The target is a helix-turn-helix transcriptional regulator from Bacillota.

Target sequence: MALSDEIILIRKKGYCTQVEFAERIGVSFSTVNRWETGKMSPNVSTMKRLKAYCDALNIEFGNVEKAWLERESNPDENKENKK

Starting nanobody, numbered sequentially along the chain: EVQLQASGGGLVQAGGSLRLSCAASGRTLGLFSMAWFRQAPGKEREFVTAINLVDGKISYTDSVKGRFTISRDNAKNTVYLEMNSLKPEDTAVYYCATDYTVRFEVQESESDYKYWGQGTQVTVSS

Computed backbone of the complex, before any changes:
Amino acid sequence: MALSDEIILIRKKGYCTQVEFAERIGVSFSTVNRWETGKMSPNVSTMKRLKAYCDALNIEFGNVEKAWLERESNPDENKENKK
Amino acid sequence: EVQLQASGGGLVQAGGSLRLSCAASGRTLGLFSMAWFRQAPGKEREFVTAINLVDGKISYTDSVKGRFTISRDNAKNTVYLEMNSLKPEDTAVYYCATDYTVRFEVQESESDYKYWGQGTQVTVSS
């Protein structure tokens, strides 16, 4: 599955709106929206936050990690905008 | 929303002990931190201690080190503050606070905690 789809799945498994998810990860709502529409990838710092979030909620992180690593090997895709 | 209930305060003589409880209810999944702050009469609220609920890291303000211990009971969504060797200077309203934001270091600022309990009074007589 694409990285954007894996991020949506993590959010839905945590029963979060995009606004709630943004609050928990410590990013803006627009950042979450850009992840989920495929316009941006999380950076390394944000991926660490996503992993900690998943571990705390007992949500499997392996698929999103795999998709993120494959996305990083294809540099033509959008990167996370911190603002 | 998460709701916090602080309890266990009271009047105790110097050298005595108290155990405070902070019970979380409502939306308790995903809480990343729990902290105790205190406010003495006429003073600003100050950090006492906090615990990161994911990795168990703890911080204490210097004036309570060795006397106070923070701990948790995940089954009851409750955090405790064991207060020993109490001094009149410990007299304050004690507040517990929490937040959902993922953090890797223990946060000591009031602004890092969005959700607050009502507080419980601790009075230490000389």
């Amino acid at each position: 599955m694409a990285l954007s789809d894996e991020i949506i799945l993590i959010r839905k498994k945590g029963y979060c709106t995009q606004v709630e998810f943004a609050e928990r990860i410590g990013v803006s709502f627009s950042t979450v929206n850009r992840w989920e529409t495929g316009k941006m990838s999380p950076n390394v710092s944000t991926m660490k936050r996503l992993k900690a979030y998943c571990d705390a909620l007992n949500i499997e992180f392996g698929n999103v990690e795999k998709a993120w690593l494959e996305r990083e090997s294809n540099p033509d895709e959008n990167k996370e905008n911190k603002k | 929303e998460v709701q916090l209930q602080a309890s266990g305060g009271g009047l105790v003589q110097a050298g005595g002990s108290l155990r405070l409880s902070c019970a979380a209810s409502g939306r308790t999944l995903g809480l990343f931190s729990m902290a105790w702050f205190r406010q003495a009469p006429g003073k600003e609220r100050e950090f006492v201690t906090a615990i990161n609920l994911v990795d168990g890291k703890i911080s204490y303000t210097d004036s309570v080190k060795g006397r106070f211990t923070i701990s948790r009971d995940n089954a009851k969504n409750t955090v405790y503050l064991e207060m020993n060797s109490l001094k009149p200077e410990d007299t304050a309203v004690y507040y517990c606070a929490t937040d959902y934001t993922v953090r890797f270091e223990v946060q000591e600022s009031e602004s890092d905690y969005k959700y607050w309990g009502q507080g419980t009074q601790v009075t230490v007589s000389s």

All the structures and binding effects described here are computed predictions, not measurements.

Does L29S compromise recognition of the target? Prediction: yes, recognition is compromised. L29, in the binder's CDR1 loop, only grazes the target's R24 and L57, yet with serine there the complex has no reliable pose. Such light contacts say little about why, and the starting design remains the working design.

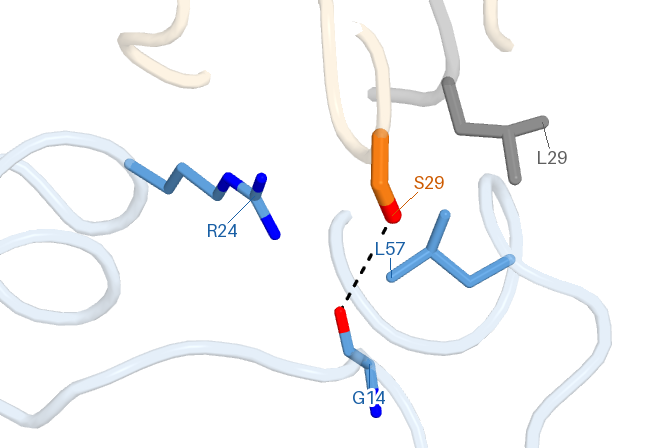
L29S near the target's G14, R24 and L57, with the old side chain gray, the new one orange and target residues blue, as in all the close-ups. Dashes in these pictures mark polar contacts in a single prediction; the discussion ignores those that don't recur across predictions.

Is G30Y+F32R+T101V expected to raise or lower affinity? Prediction: lower it. In CDR1, G30 brushes the target's L57, and F32 rests against its A52, Y53 and A56. In CDR3, T101 hydrogen-bonds to the backbone of the target's E23. The variant adds bulk, brings a charge to a largely nonpolar patch and removes a hydroxyl. Its placement is uncertain, and any of the three could be responsible.

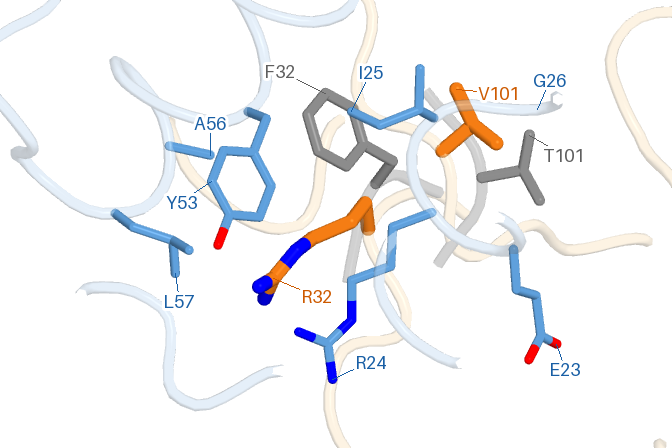
F32R and T101V with target residues including E23, Y53 and A56.

Would F32P make a stronger or weaker binder? Prediction: much stronger. Proline gives up the phenylalanine's packing on the target's A52, Y53 and A56 and makes no lasting contact itself. Elsewhere, the binder's V102 loses target Y53 and its F104 loses target A52, while its E1 comes near the like-charged target E23. But the binder's R27 now lies against the target's E20 and forms a salt bridge with E23. Proline restricts the backbone, so it may shape CDR1 in a way that brings R27 to these acids. F32P joins the working design.

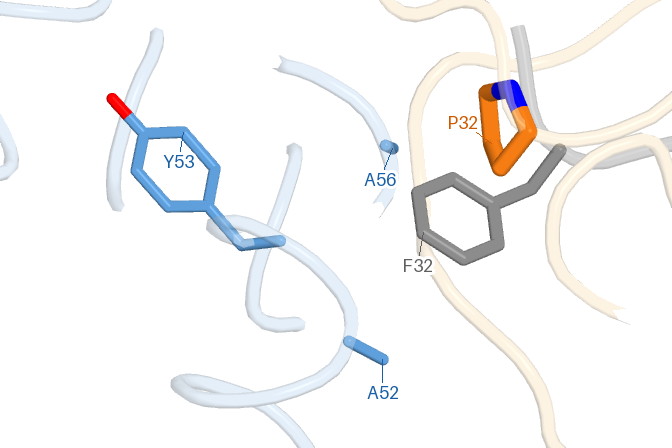
F32P beside the target's A52, Y53 and A56.

Could V102L weaken the interaction? Prediction: yes, considerably. V102, in CDR3, makes a backbone-to-backbone hydrogen bond with the target's R24 and packs against its A52. Leucine keeps both, and adds packing on target Y53 and a backbone hydrogen bond to target R49. The contacts don't explain the loss, though the compact, branched valine may simply fit better.

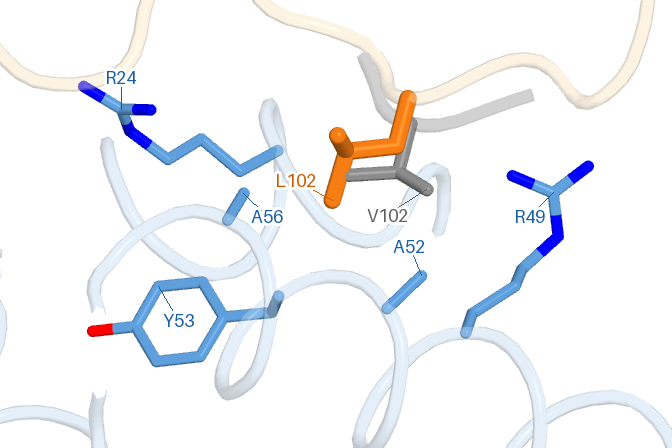
V102L among the target's R24, R49, A52, Y53 and A56.

Is G30V+V54I+V102Y likely to hurt the interaction? Prediction: yes, badly. In the working design, the backbones of G30 and V102 both hydrogen-bond to the target's R24, and V54 in CDR2 sits against its A56. All three replacements are larger, and no convincing pose emerges. Crowding is plausible, but can't be pinned on one mutation.

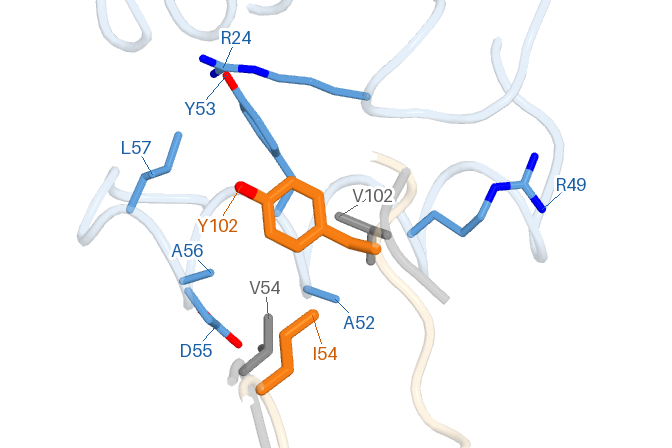
V102Y and V54I with target residues including R24, A52, Y53 and A56.

Does Y100F impair recognition? Prediction: yes, recognition suffers. Either ring at this CDR3 position lies against the target's E23 and R24, and the only other change is that the binder's E1 no longer sits close to E23. Neither observation accounts for the drop. Tyrosine's hydroxyl may suit these charged surroundings, even without an identified hydrogen bond.

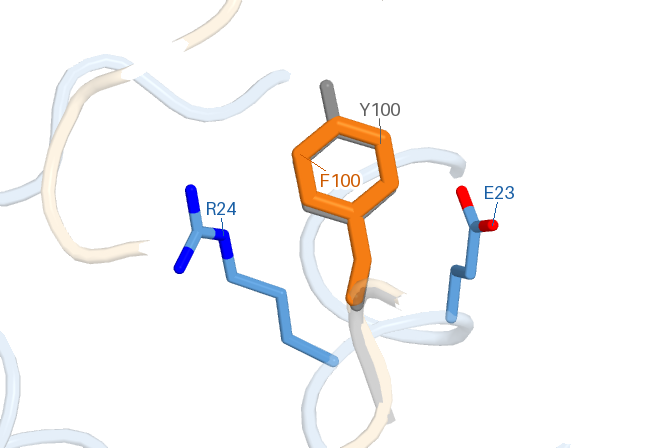
Y100F against the target's E23 and R24.

Should F104L enhance or reduce affinity? Prediction: enhance it. F104, in CDR3, leans on the target's K48 and R49, whereas leucine touches only K48. Lysine has a hydrocarbon stem beneath its charged tip, and leucine may fit against it more comfortably than a rigid ring does. The working design takes on F104L.

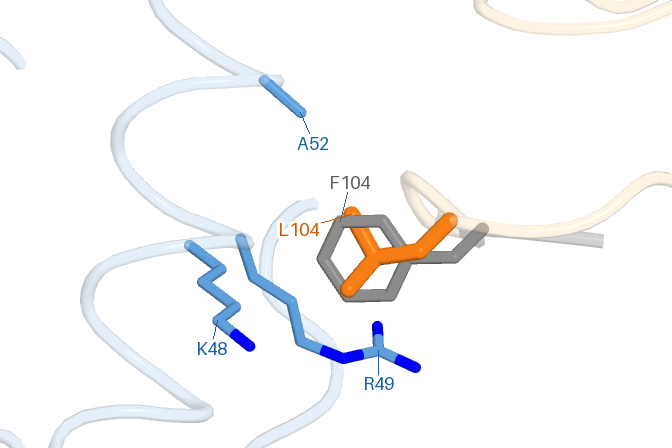
F104L beside the target's K48, R49 and A52.

With R27N+R103S+L104V, is the binder stronger or weaker? Prediction: much weaker. In the working design, R27 now packs and forms a salt bridge with the target's E20; asparagine holds no contact. Valine at 104 scarcely reaches the target's K48. Serine at 103, in CDR3, removes a positive charge near the target's R49, which ought to be welcome, so the other two mutations are the likelier culprits.

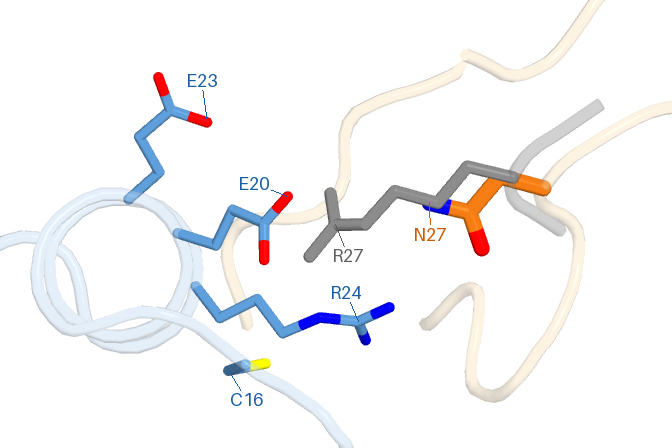
R27N near the target's C16, E20, E23 and R24.

Might R27L loosen the interaction? Prediction: yes, severely. Leucine removes possible repulsion from the target's R24, but also the salt bridge to its E20, and the binder's position becomes uncertain. This single mutation suggests that arginine's reach and charge are worth more than the cost of a positive neighbor.

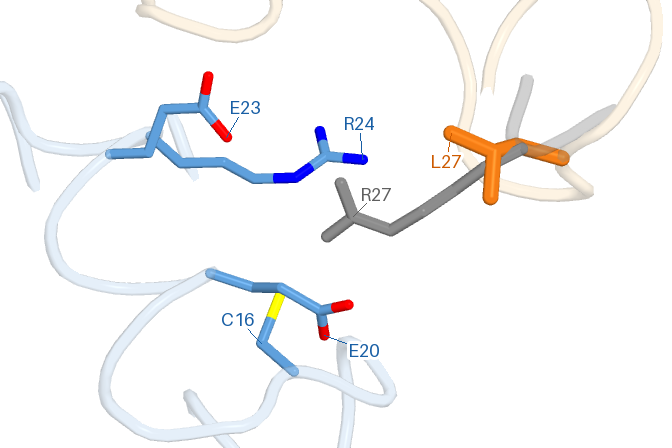
R27L, laid onto the earlier design's pose, near the target's C16, E20, E23 and R24.

Would L104N harm the interaction? Prediction: yes, a great deal. Leucine's packing on the target's K48 disappears, and asparagine finds no steady partner. The two side chains are similar in size, which points to leucine's nonpolar character as the useful property.

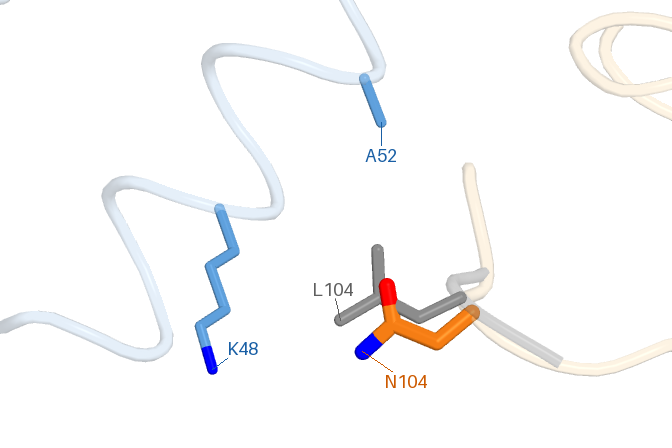
L104N near the target's K48 and A52.

Does D55N compromise recognition? Prediction: no, recognition is essentially unaffected. Neither aspartate nor asparagine at this CDR2 position keeps in contact with the target, so the charge seems to matter little. The working design stays as it is.

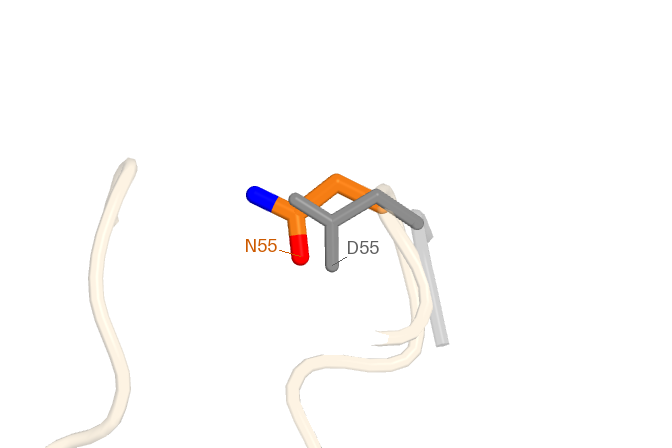
D55N, with no target residue close enough to be drawn.

Is Y100D expected to increase or decrease affinity? Prediction: decrease it sharply. The ring that covers the target's E23 and R24 is gone, and the complex has no dependable pose. Aspartate could in principle pair with R24, but it offers little packing surface and would put a negative charge beside E23.

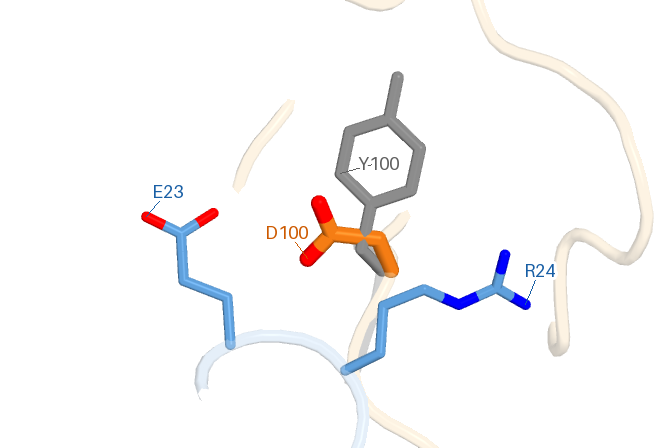
Y100D beside the target's E23 and R24.

Does L29N+D55N+R103A give a stronger or weaker binder? Prediction: stronger. N29 does what L29 does in the working design, hydrogen-bonding through its backbone to the target's R24 and packing against its L57. N55 again has no steady contact, and alanine at 103 takes away the positive charge near the target's R49. Less repulsion is a reasonable explanation, especially as D55N alone changes little, but neither R103A nor L29N is tested separately. All three are carried forward.

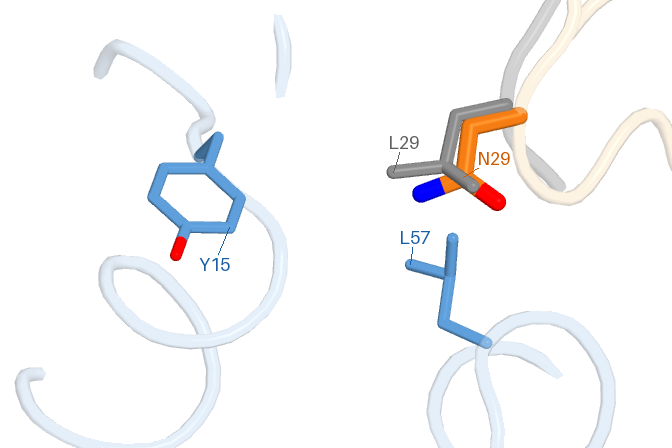
L29N beside the target's Y15 and L57.

Could N29T+Y100D+L104G weaken binding? Prediction: yes, greatly. The variant alters the residue next to the target's L57, removes the ring from its E23 and R24, and leaves no side chain to meet its K48. No trustworthy pose results. Y100D is already very damaging alone, so we learn little about the other two.

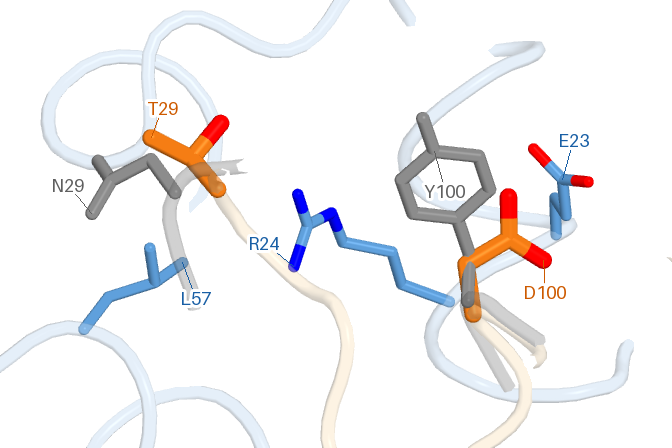
N29T and Y100D, laid onto the earlier design's pose, near the target's E23, R24 and L57.

Is R27D+N29I+Y115F likely to damage the interaction? Prediction: yes, heavily. Here the target's E23 accepts both a salt bridge from R27 and a hydrogen bond from Y115 in CDR3. The variant reverses the charge of the first, strips the hydroxyl from the second and changes the side chain against the target's L57. Its pose is unresolved. Facing two glutamates with an aspartate looks costly, though the effects can't be separated.

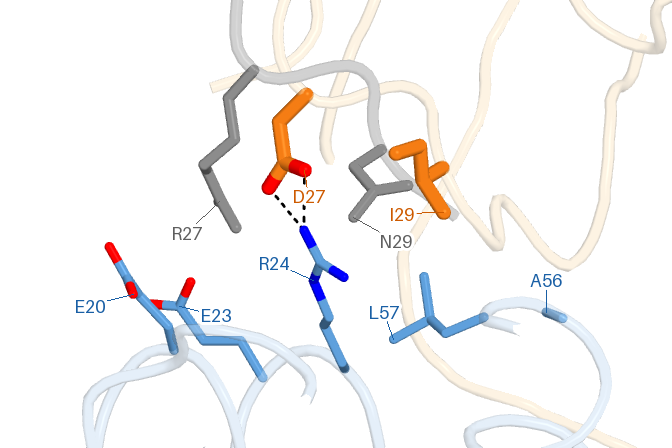
N29I and R27D with the target's E20, E23, R24, A56 and L57.

Does L104Q interfere with recognition? Prediction: yes, markedly. Glutamine gains a hydrogen bond to the backbone of the target's K48 but loses leucine's packing on that residue. As with asparagine, a polar amide appears to be a poor substitute for nonpolar contact.

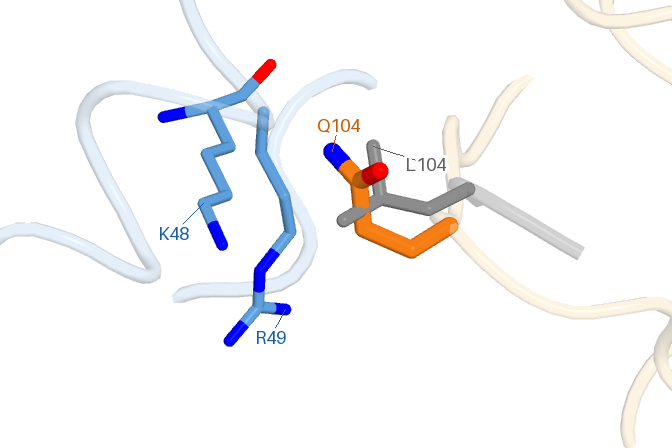
L104Q beside the target's K48 and R49.

Would G30I be affinity-enhancing or affinity-reducing? Prediction: strongly reducing. Isoleucine keeps the backbone hydrogen bond to the target's R24 and packs on its L57, but the binder's N29 loses its own contact with L57. The binder's V54 and V102 also lose target A52 and R49, respectively, while its L104 picks up A52 and its E1 approaches target E23. Adding a bulky side chain where glycine has none seems to unsettle the fit across all three loops.

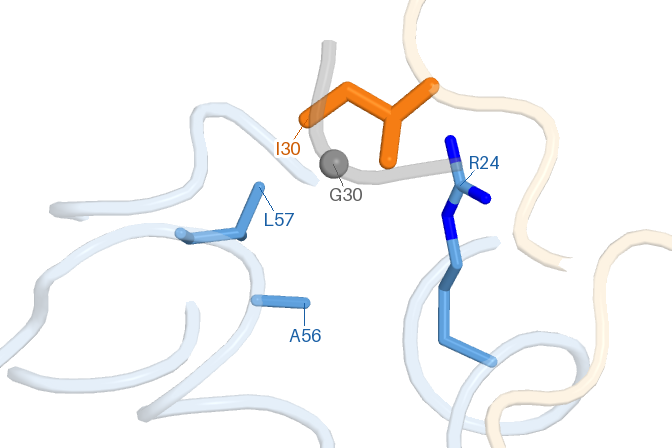
G30I among the target's R24, A56 and L57.

The best design overall carries L29N+F32P+D55N+R103A+F104L. It has a confidently modelled interface and is predicted to bind much better than the starting nanobody.

Its sequence: EVQLQASGGGLVQAGGSLRLSCAASGRTNGLPSMAWFRQAPGKEREFVTAINLVNGKISYTDSVKGRFTISRDNAKNTVYLEMNSLKPEDTAVYYCATDYTVALEVQESESDYKYWGQGTQVTVSS

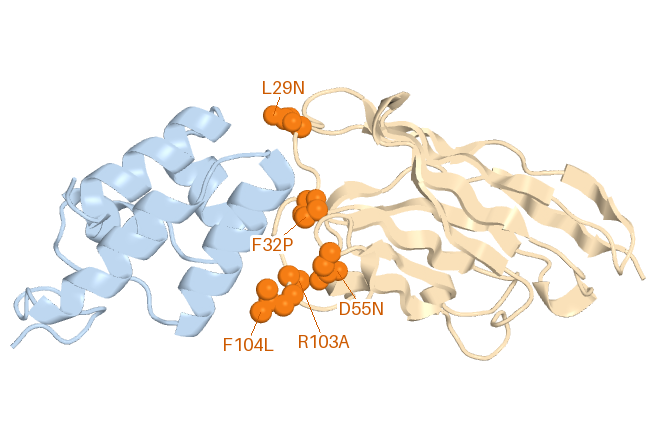
The whole final complex, with the target pale blue, the binder pale orange and the side chains that differ from the start as orange spheres.

The predictions favor a binder that grips the target's E20, E23 and R24. That means arginine at binder position 27 for the glutamates and tyrosine at 100 to lie across E23 and R24. The best design also hydrogen-bonds to E23 through T101 and Y115, and to R24 through the backbones of N29, G30 and V102, although T101 and Y115 are never changed alone.

On the neighboring target surface, the predictions favor modest nonpolar side chains: the binder's V54 against A52 and A56, its V102 against R49 and A52, and its L104 against K48. Proline is preferred to phenylalanine at binder position 32, and dropping the positive charge at 103 may help. The changes to avoid are extra bulk at 30 or 102, polar amides at 104, and the loss of R27 or Y100, even where a replacement appears to add contacts.